Sequence changes in a minibinder against a DUF3885 protein

The target is a DUF3885 domain-containing protein from Listeriaceae.

Target sequence: MSKSFETYFSHNFGKLQLEPPLFYHAPVGIRFELGDPAEMDEEIYFKRVNYRAKRLFQEIFEPSDLIYLVVDKDTDSIRRYLKNKNLKYSLSMDSNSRIILKCKIEDLRCIRMLQAILNVDLIRKPRLRGQCWFINTRTNIIFHAYDDRGLDIVGNEASLLRSLYTQYQDWILDYDRAQIDHYFIE

Starting binder sequence: MTPEERRKRRERLEKMRLRLERFLERAREYPHPYYRYRSGDDDGPDYPAYLEYLLEQAIERKRAVEAEE

The predicted pose of the binder on its target:
């Protein structure tokens, strides 16, 4: 099972390492800003974080999509986010001892899981500390939300990310805009 | 502005101040992908300095509300 993941990943991403910051090492990607530190109202702050992350997640994944969920070592348990508690997982073959779960998006409570990831450095509950990568096997797109500040969406082909780039211009992280534009503007 | 509206604004500003202090603590902690690359760019604003500016603004705004009481 982890051999199957490593074969899939090596074939589609080569030597890419699943490490933050994924954007700078992936063949193509987009970084999105979630939270606005200038927002005075805490509830409006969280509403923007959750809304943007949910919208971007739903652009990448459909309920029937087959994914790899990769959970970094020392990450909080994801068991509460599994709709099917009998899902099989494997450990990575490398020294990271990551949990690798192959499942459909609909097998997970994805939105609740995403909210927990985004709460990690805040007073809000629940929290999911650690790193989780959602990898769509249909499109070879990787979704990684690191916290309420932002998330990376990366892939191995710009054409599969172009609609996302075009539709969500205002959400693109300004700091990396020049590099992101280079991927999509000829 | 009513006394209740002023109290609520003061509370929101205090929550913002506490959040920004937490963000500064995070920004000083590495390696975080956003903070590390943002703070290293010669052409962009220093991200910790931007957060410090926002924190100073939140403190000044709260002080102004308190002075009106």
């Amino acid at each position: 099972m982890s051999k199957s993941f490593e074969t899939y990943f090596s074939h589609n991403f080569g030597k890419l390492q699943l490490e933050p910051p994924l954007f700078y090492h992936a063949p193509v990607g987009i970084r999105f800003e979630l939270g606005d530190p200038a927002e005075m109202d805490e509830e409006i702050y969280f509403k923007r974080v959750n809304y943007r992350a949910k919208r971007l997640f739903q652009e990448i994944f459909e309920p029937s999509d087959l994914i790899y969920l990769v959970v970094d070592k020392d990450t909080d348990s994801i068991r509460r986010y599994l709709k099917n508690k009998n899902l099989k997982y494997s450990l990575s073959m490398d020294s990271n001892s990551r949990i690798i779960l192959k499942c459909k998006i609909e097998d997970l409570r994805c939105i609740r899981m995403l909210q927990a990831i985004l709460n990690v450095d805040l007073i809000r509950k629940p929290r999911l500390r650690g790193q989780c990568w959602f990898i769509n096997t249909r499109t070879n797109i990787i979704f990684h939300a690191y916290d309420d500040r932002g998330l990376d969406i990366v892939g191995n082909e710009a054409s599969l990310l172009r609609s996302l780039y075009t539709q969500y211009q205002d959400w693109i992280l300004d700091y990396d805009r020049a590099q992101i534009d280079h991927y999509f503007i000829e | 502005m009513t006394p209740e509206e002023r109290r609520k604004r003061r509370e929101r500003l205090e929550k913002m101040r506490l959040r920004l202090e937490r963000f500064l603590e995070r920004a000083r902690e590495y390696p975080h992908p956003y903070y590390r690359y943002r703070s290293g760019d010669d052409d962009g604003p220093d991200y910790p300095a931007y957060l410090e500016y926002l924190l100073e603004q939140a403190i000044e705004r709260k002080r102004a509300v308190e002075a009106e009481e």

All structures and effects on binding described here are computed by a structure prediction model, not measured in a laboratory.

Design 1 applies R12H/P33L/Y37N to the starting binder, and predicted binding is much weaker. Before the changes, R12 on the binder's first helix rests against target M40, while P33 in its loop lies against target P20 and P21. Y37, also in the loop, has no steady partner. The variant cannot be placed reliably on the target. Shortening the arginine or losing the proline's backbone restraint could be responsible, but their effects are not separable. The starting binder remains the incumbent, the best design so far and the base for further changes.

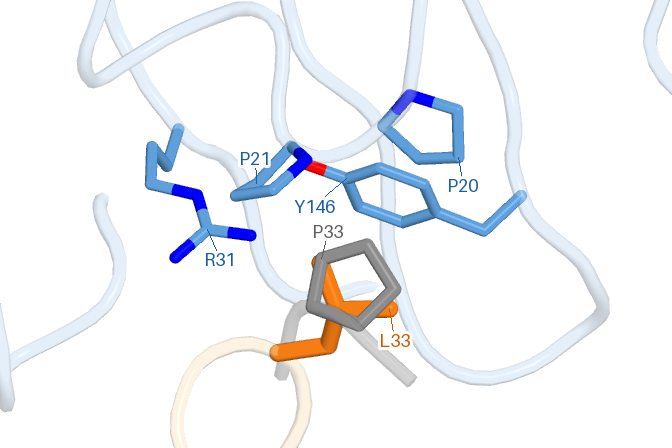
P33L is shown with target P20, P21, R31 and Y146, with the old side chain in gray, the new one in orange and target residues in blue. In every panel, a dashed line is a polar contact in that particular model; some don't hold up in repeat predictions, and the text doesn't count them.

Design 2, A27Y/P33L, is expected to be a far weaker binder. A27 on the first helix only grazes target R149, and a tyrosine there may need more room than is available. The binder again gives up the proline that meets target P20 and P21, and again its position is uncertain. The repetition casts suspicion on P33L without isolating it.

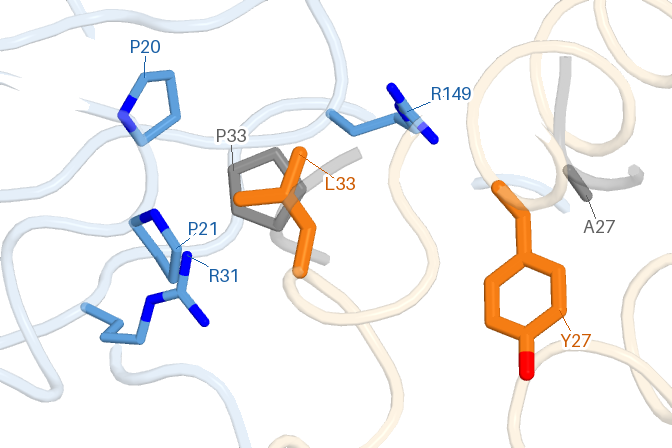
P33L and A27Y appear with target P20, P21, R31 and R149.

Design 3 carries M16L/R26Q/H32E and is predicted to destabilize the complex severely. On the incumbent's first helix, M16 lies along target A38, E39 and M40, and R26 forms salt bridges with target D121, D147 and D148. Loop residue H32 hydrogen bonds to target D147. No dependable pose emerges for the variant. Removing a positive charge and adding a negative one near these aspartates is a plausible cause, although M16L may contribute.

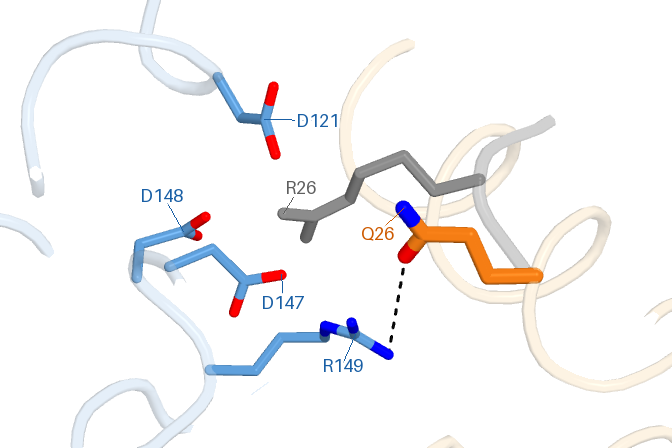
R26Q is drawn with target D121, D147, D148 and R149.

With M16Y/R36H/D43N in design 4, the modelled interaction gets stronger. Binder Y16 keeps the methionine's contact with target M40 and adds a hydrogen bond to the backbone of target P37. Tyrosine offers both a ring and a hydroxyl, which seems to suit a target loop with nonpolar side chains and accessible backbone. In the binder's loop, H36 brushes target Y175 where R36 had no steady contact, and position 43 stays unengaged. Elsewhere, binder K15 gains a salt bridge with target E42, while binder H32 loses contact with target R149. Y16 is the likeliest contributor, though it is not tested alone. All three changes carry forward in the new incumbent.

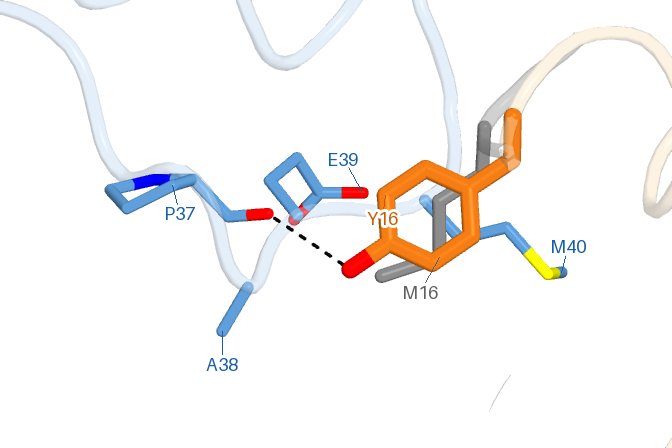
M16Y is shown beside target P37, A38, E39 and M40.

Design 5, Y47L/Y50D/R61H, is expected to reduce affinity sharply. All three positions are on the second helix. In the incumbent, Y50 sits against target P37, Y47 lightly touches target P37 and R149, and R61 just reaches target M40. The variant has no reliable placement. Aromatic rings pair well with proline, so exchanging the tyrosines, one for a charged aspartate, may strip useful cover from target P37.

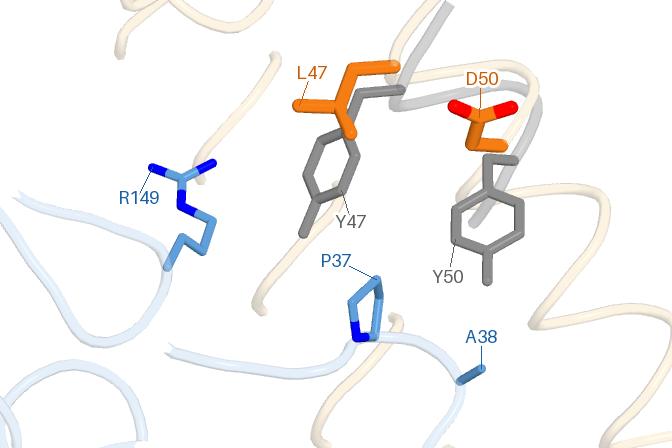
Y50D and Y47L appear with target P37, A38 and R149.

For design 6, H36Y/L54Y, predicted binding is far weaker. L54 on the second helix contacts both P37 and A38 of the target, whereas Y54 keeps only A38. In the binder's loop, Y36 loses the histidine's faint contact with target Y175. The larger ring at 54 may fit poorly where leucine nestles against the proline, though these modest contact losses do not fully explain so large a drop.

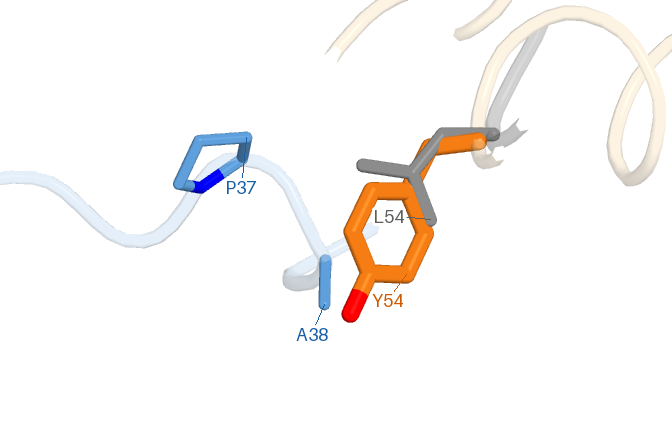
L54Y is drawn next to target P37 and A38.

Design 7 introduces F23A/R26E/R61I, and the modelled interaction gets much weaker. F23 on the first helix had rested against target P37 and Y45, and alanine removes its ring. R26E puts a negative charge where arginine had paired with target D147 and D148. Binder R61 was only marginally in contact with target M40. The new pose is uncertain, so lost packing and charge repulsion are inferences from the incumbent's structure.

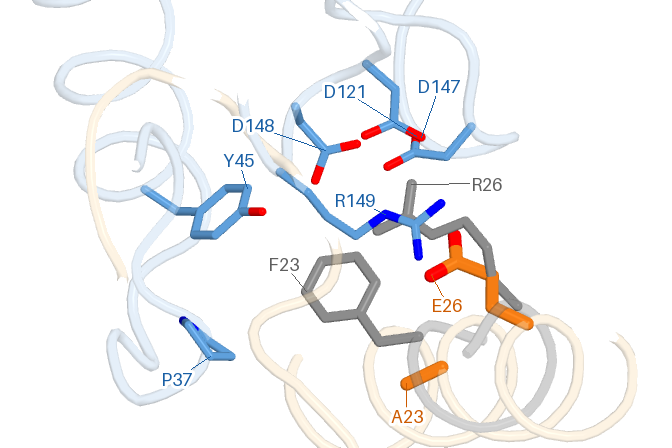
R26E and F23A, laid onto the earlier design's pose, are shown with target P37, Y45, D121, D147, D148 and R149.

Design 8, R19E/R61H, is predicted to destabilize the complex greatly. R19 on the first helix hydrogen bonds to the backbone of target E39 and M40. Glutamate cannot donate such bonds and brings negative charge to an already acidic stretch. That looks more consequential than altering binder R61 at the fringe of target M40, but the variant yields no trustworthy pose to check, and R61H is never tested alone.

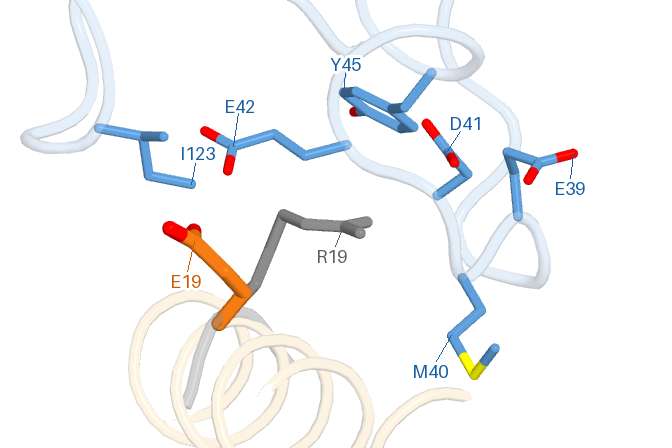
R19E, overlaid on the earlier design's pose, appears with target E39, M40, D41 and E42.

Y16Q/L20V makes design 9, which is expected to be a much weaker binder. Glutamine can still form hydrogen bonds, but it lacks the ring and reach with which Y16 spans target M40 and the P37 backbone. One helical turn away, valine shortens a side chain that only skimmed target P37, and it is less favorable in a helix. Either change could matter, and the binder's placement is unresolved.

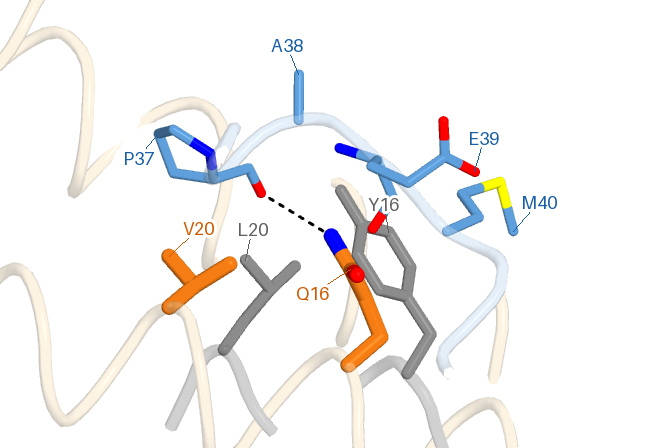
Y16Q and L20V are shown with target P37, A38, E39 and M40.

In design 10, L13I/K15F/H36Q, predicted binding is much weaker. On the first helix, I13 loses the leucine's contact with target M40, and F15 trades the salt bridge to target E42 for packing against target E42, F46 and I123. The backbone of binder Q36 hydrogen bonds to target Y175. The binder shifts, gaining contacts through R19 and L20 but losing the salt bridge from R26 to target D148. The added contacts apparently do not compensate for the lost charge pairs and altered seating.

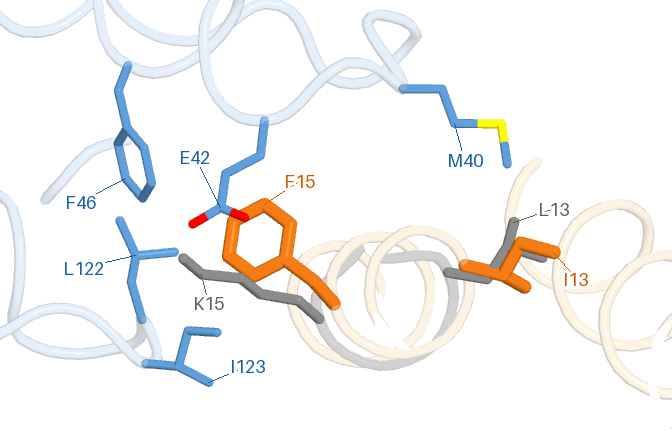
K15F and L13I appear with target M40, E42, F46 and I123, with the old binder laid onto the new pose.

Design 11, Y34W/R38F, leaves predicted binding about the same. In the loop, W34 keeps the tyrosine's contact with target Y146 but not with target R149. F38 drops a marginal contact with target Y175, which binder Y37 now leans against. These small exchanges may offset one another. Design 4 stays the incumbent.

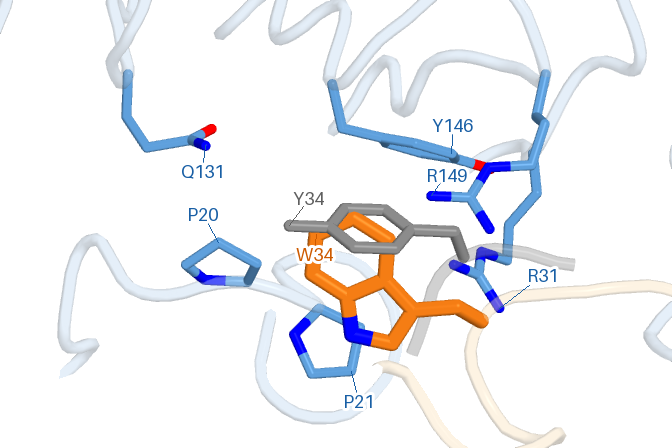
Y34W is drawn with target P21, R31, Y146 and R149.

Design 12 combines R19L/R38E and is expected to reduce affinity. Binder L19 cannot keep the arginine's hydrogen bonds to the backbone of target E39 and M40, and it only grazes target L122. Binder E38 has no steady partner. The salt bridge from binder K15 to target E42 also disappears, although binder H32 regains target R149. Together with design 8, this suggests that position 19 benefits from a long hydrogen bond donor.

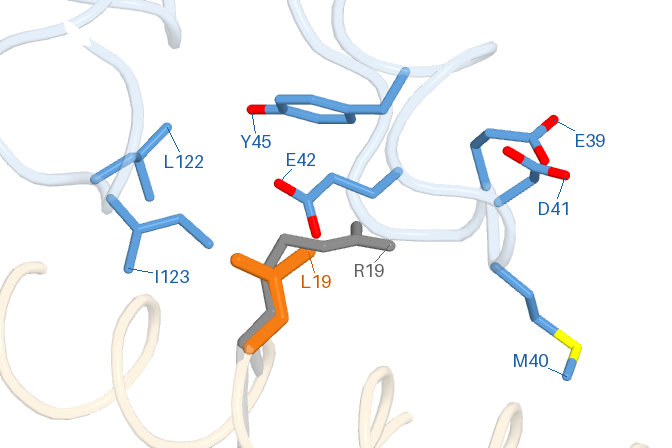
R19L is shown with target E39, M40, E42 and L122.

Design 13, A27E/Y34Q, is expected to enhance affinity. On the first helix, E27 turns the alanine's slight contact with target R149 into a salt bridge. In the loop, where Y34 lay against target Y146 and R149, Q34 settles among target R31, Y146, G150 and L173. Its backbone hydrogen bonds to target R31, and its side chain bonds to target D152 and the backbone of target F32 and L151. A slender amide that both donates and accepts hydrogen bonds seems to suit this site better than a ring. Nearby, binder Y30 gains a backbone hydrogen bond to target R149, and binder H32 and P33 meet target R149 and Y146, respectively. The credit cannot be divided between the changes, and both pass into the new incumbent.

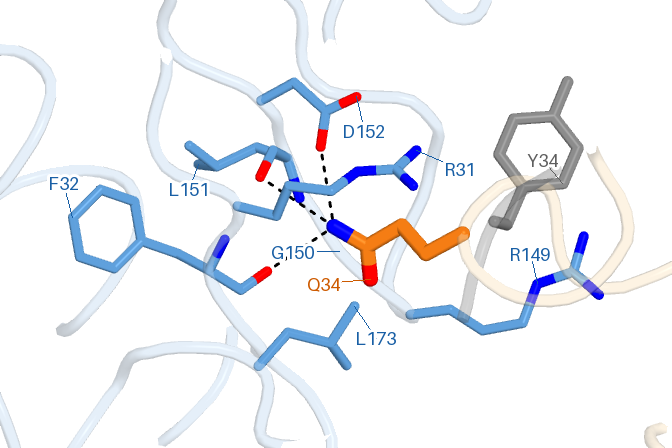
Y34Q appears among target R31, F32, G150, L151, D152 and L173.

With Q34P/R38G/S39G in design 14, the modelled interaction gets weaker. Proline has neither a side-chain amide nor a backbone NH, and P34 exchanges the glutamine's whole network for contact with target P21. Binder G38 only brushes target Y175, where arginine had rested, and position 39 remains unengaged. Binder P33 and P45 also lose target Y146 and Y175, respectively. The missing hydrogen bonds are the likeliest cause, though adjacent glycines may also loosen the loop.

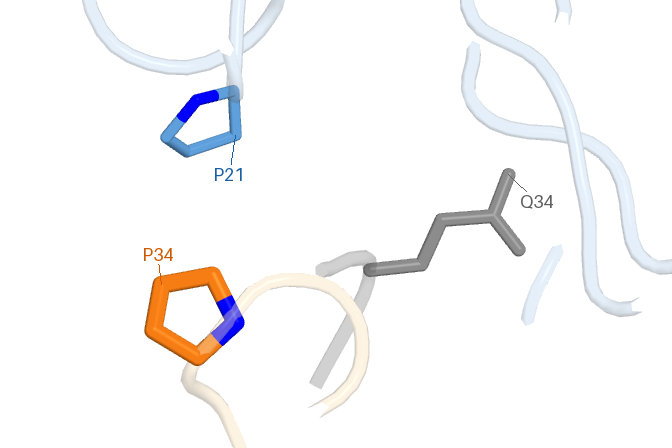
Q34P is shown with target P21, with the old binder superimposed on the new pose.

Design 15, F23I/H32D, is predicted to destabilize the complex substantially. In the incumbent, F23 fits against target Y45 and L122, but I23 meets target R149 instead. In the loop, D32 gives up the histidine's contact with target R149 and scarcely reaches target P21. The binder moves, and despite a new salt bridge from its R19 to target E42, it loses the hydrogen bonds from Y30 to target R149 and from Q34 to target F32. The rings at 23 and 32 may help hold helix and loop in register.

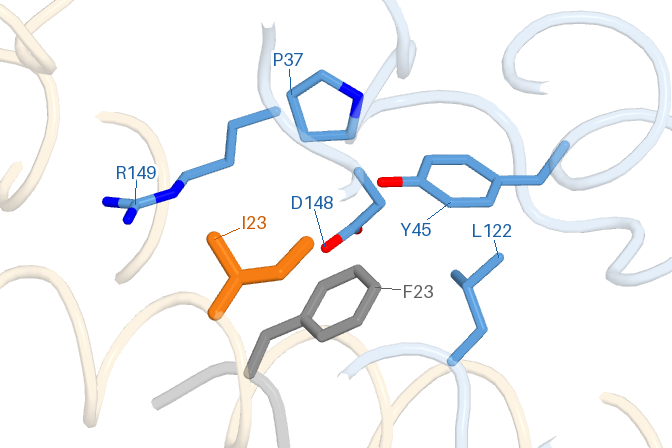
F23I is drawn with target P37, Y45, L122 and R149.

For design 16, R10I/Y37S/R38G, expected affinity is essentially unchanged. Position 10 on the first helix has no steady contact before or after. In the loop, S37 gains light contacts with target Y24 and Y175, and G38 loses the arginine's contact with Y175. Binder R22 also leaves target I123. Tolerance of R38G here makes it a less likely explanation for design 14. Design 13 remains the incumbent.

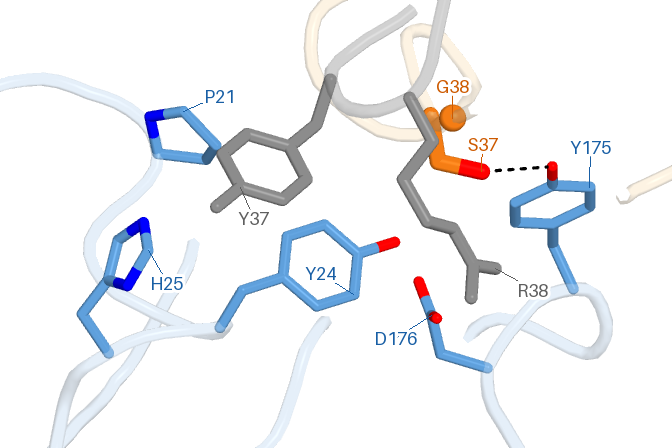
Y37S and R38G appear with target Y24, H25, Y175 and D176.

Design 17 carries Y16K/P33G, and predicted binding is far weaker. Neither new residue holds a steady contact, so position 16 gives up target M40 and the P37 backbone, and position 33 gives up target Y146. Binder Q34, though unchanged, loses its packing against target R31 and Y146 and its hydrogen bond to target F32. This fits a role for P33 in shaping the loop around its neighbor, but losing Y16 could matter as much.

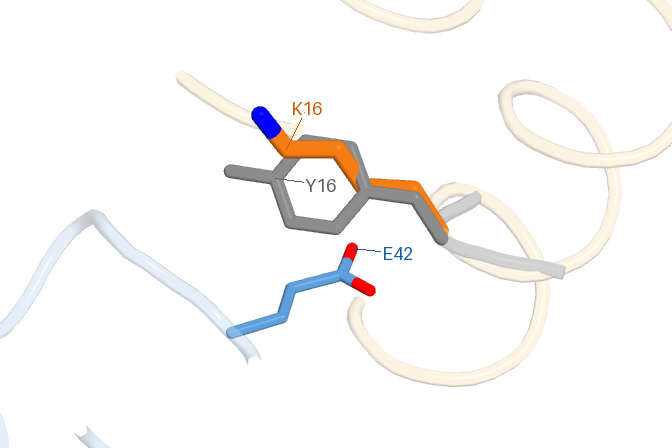
Y16K is shown with target E42, with the old binder laid onto the new pose.

Design 18, P31F/Y50H, is expected to be a much weaker binder. Loop residue P31 hardly touched target R149, whereas F31 lies against target L173 and Y175. On the second helix, H50 loses the tyrosine's contact with target P37. The pose shifts: binder F23 moves from target L122 to R149, and binder R22 and R26 stop packing against target I123 and D121, respectively. The new loop contacts may come at the cost of how both helices sit, and neither change is kept.

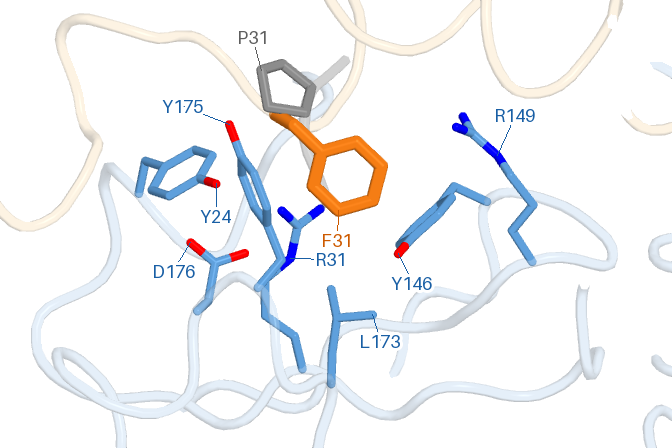
P31F appears with target R149, L173 and Y175, with the old binder overlaid on the new pose.

The best design overall is design 13, which carries M16Y/A27E/Y34Q/R36H/D43N relative to the start. Its predicted binding is far stronger than that of the starting binder, and its interface is modelled with confidence.

Final binder sequence: MTPEERRKRRERLEKYRLRLERFLEREREYPHPQYHYRSGDDNGPDYPAYLEYLLEQAIERKRAVEAEE

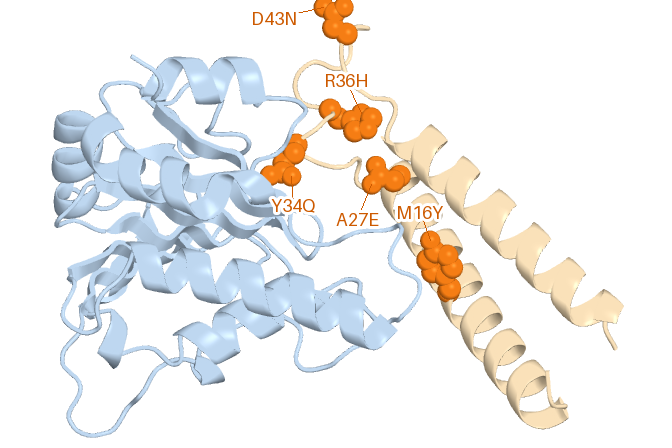
The whole final complex is shown with the target in pale blue, the binder in pale orange and side chains that differ from the start as orange spheres.

The predictions favor a binder that covers the target's P37 to M40 loop with nonpolar side chains while hydrogen bonding to its backbone. On the first helix, that means tyrosine at 16, arginine at 19 and leucine at 13. On the second, tyrosines at 47 and 50 and leucines at 51 and 54 surround target P37. Phenylalanine at binder position 23 extends the packing to target Y45 and L122. Matched charges are also favored: lysine at 15 for target E42, arginine at 26 for target D121, D147 and D148, and glutamate at 27 for target R149.

In the binder's loop, the predictions favor glutamine at 34, bonding to target R31, F32, L151 and D152, preceded by P31, H32 and P33, which probably help position it. Binder positions 10, 37 and 38 appear more tolerant. The modelled results argue against acidic residues at binder positions 19, 26, 32 and 50, against removing the rings at 16 and 23, against replacing the prolines at 31 and 33, and against a bulky tyrosine at 27 or 54. They also give no support to gaining hydrophobic contacts at the cost of displacing the binder. Because every change was made alongside others, these preferences at single positions remain inferences.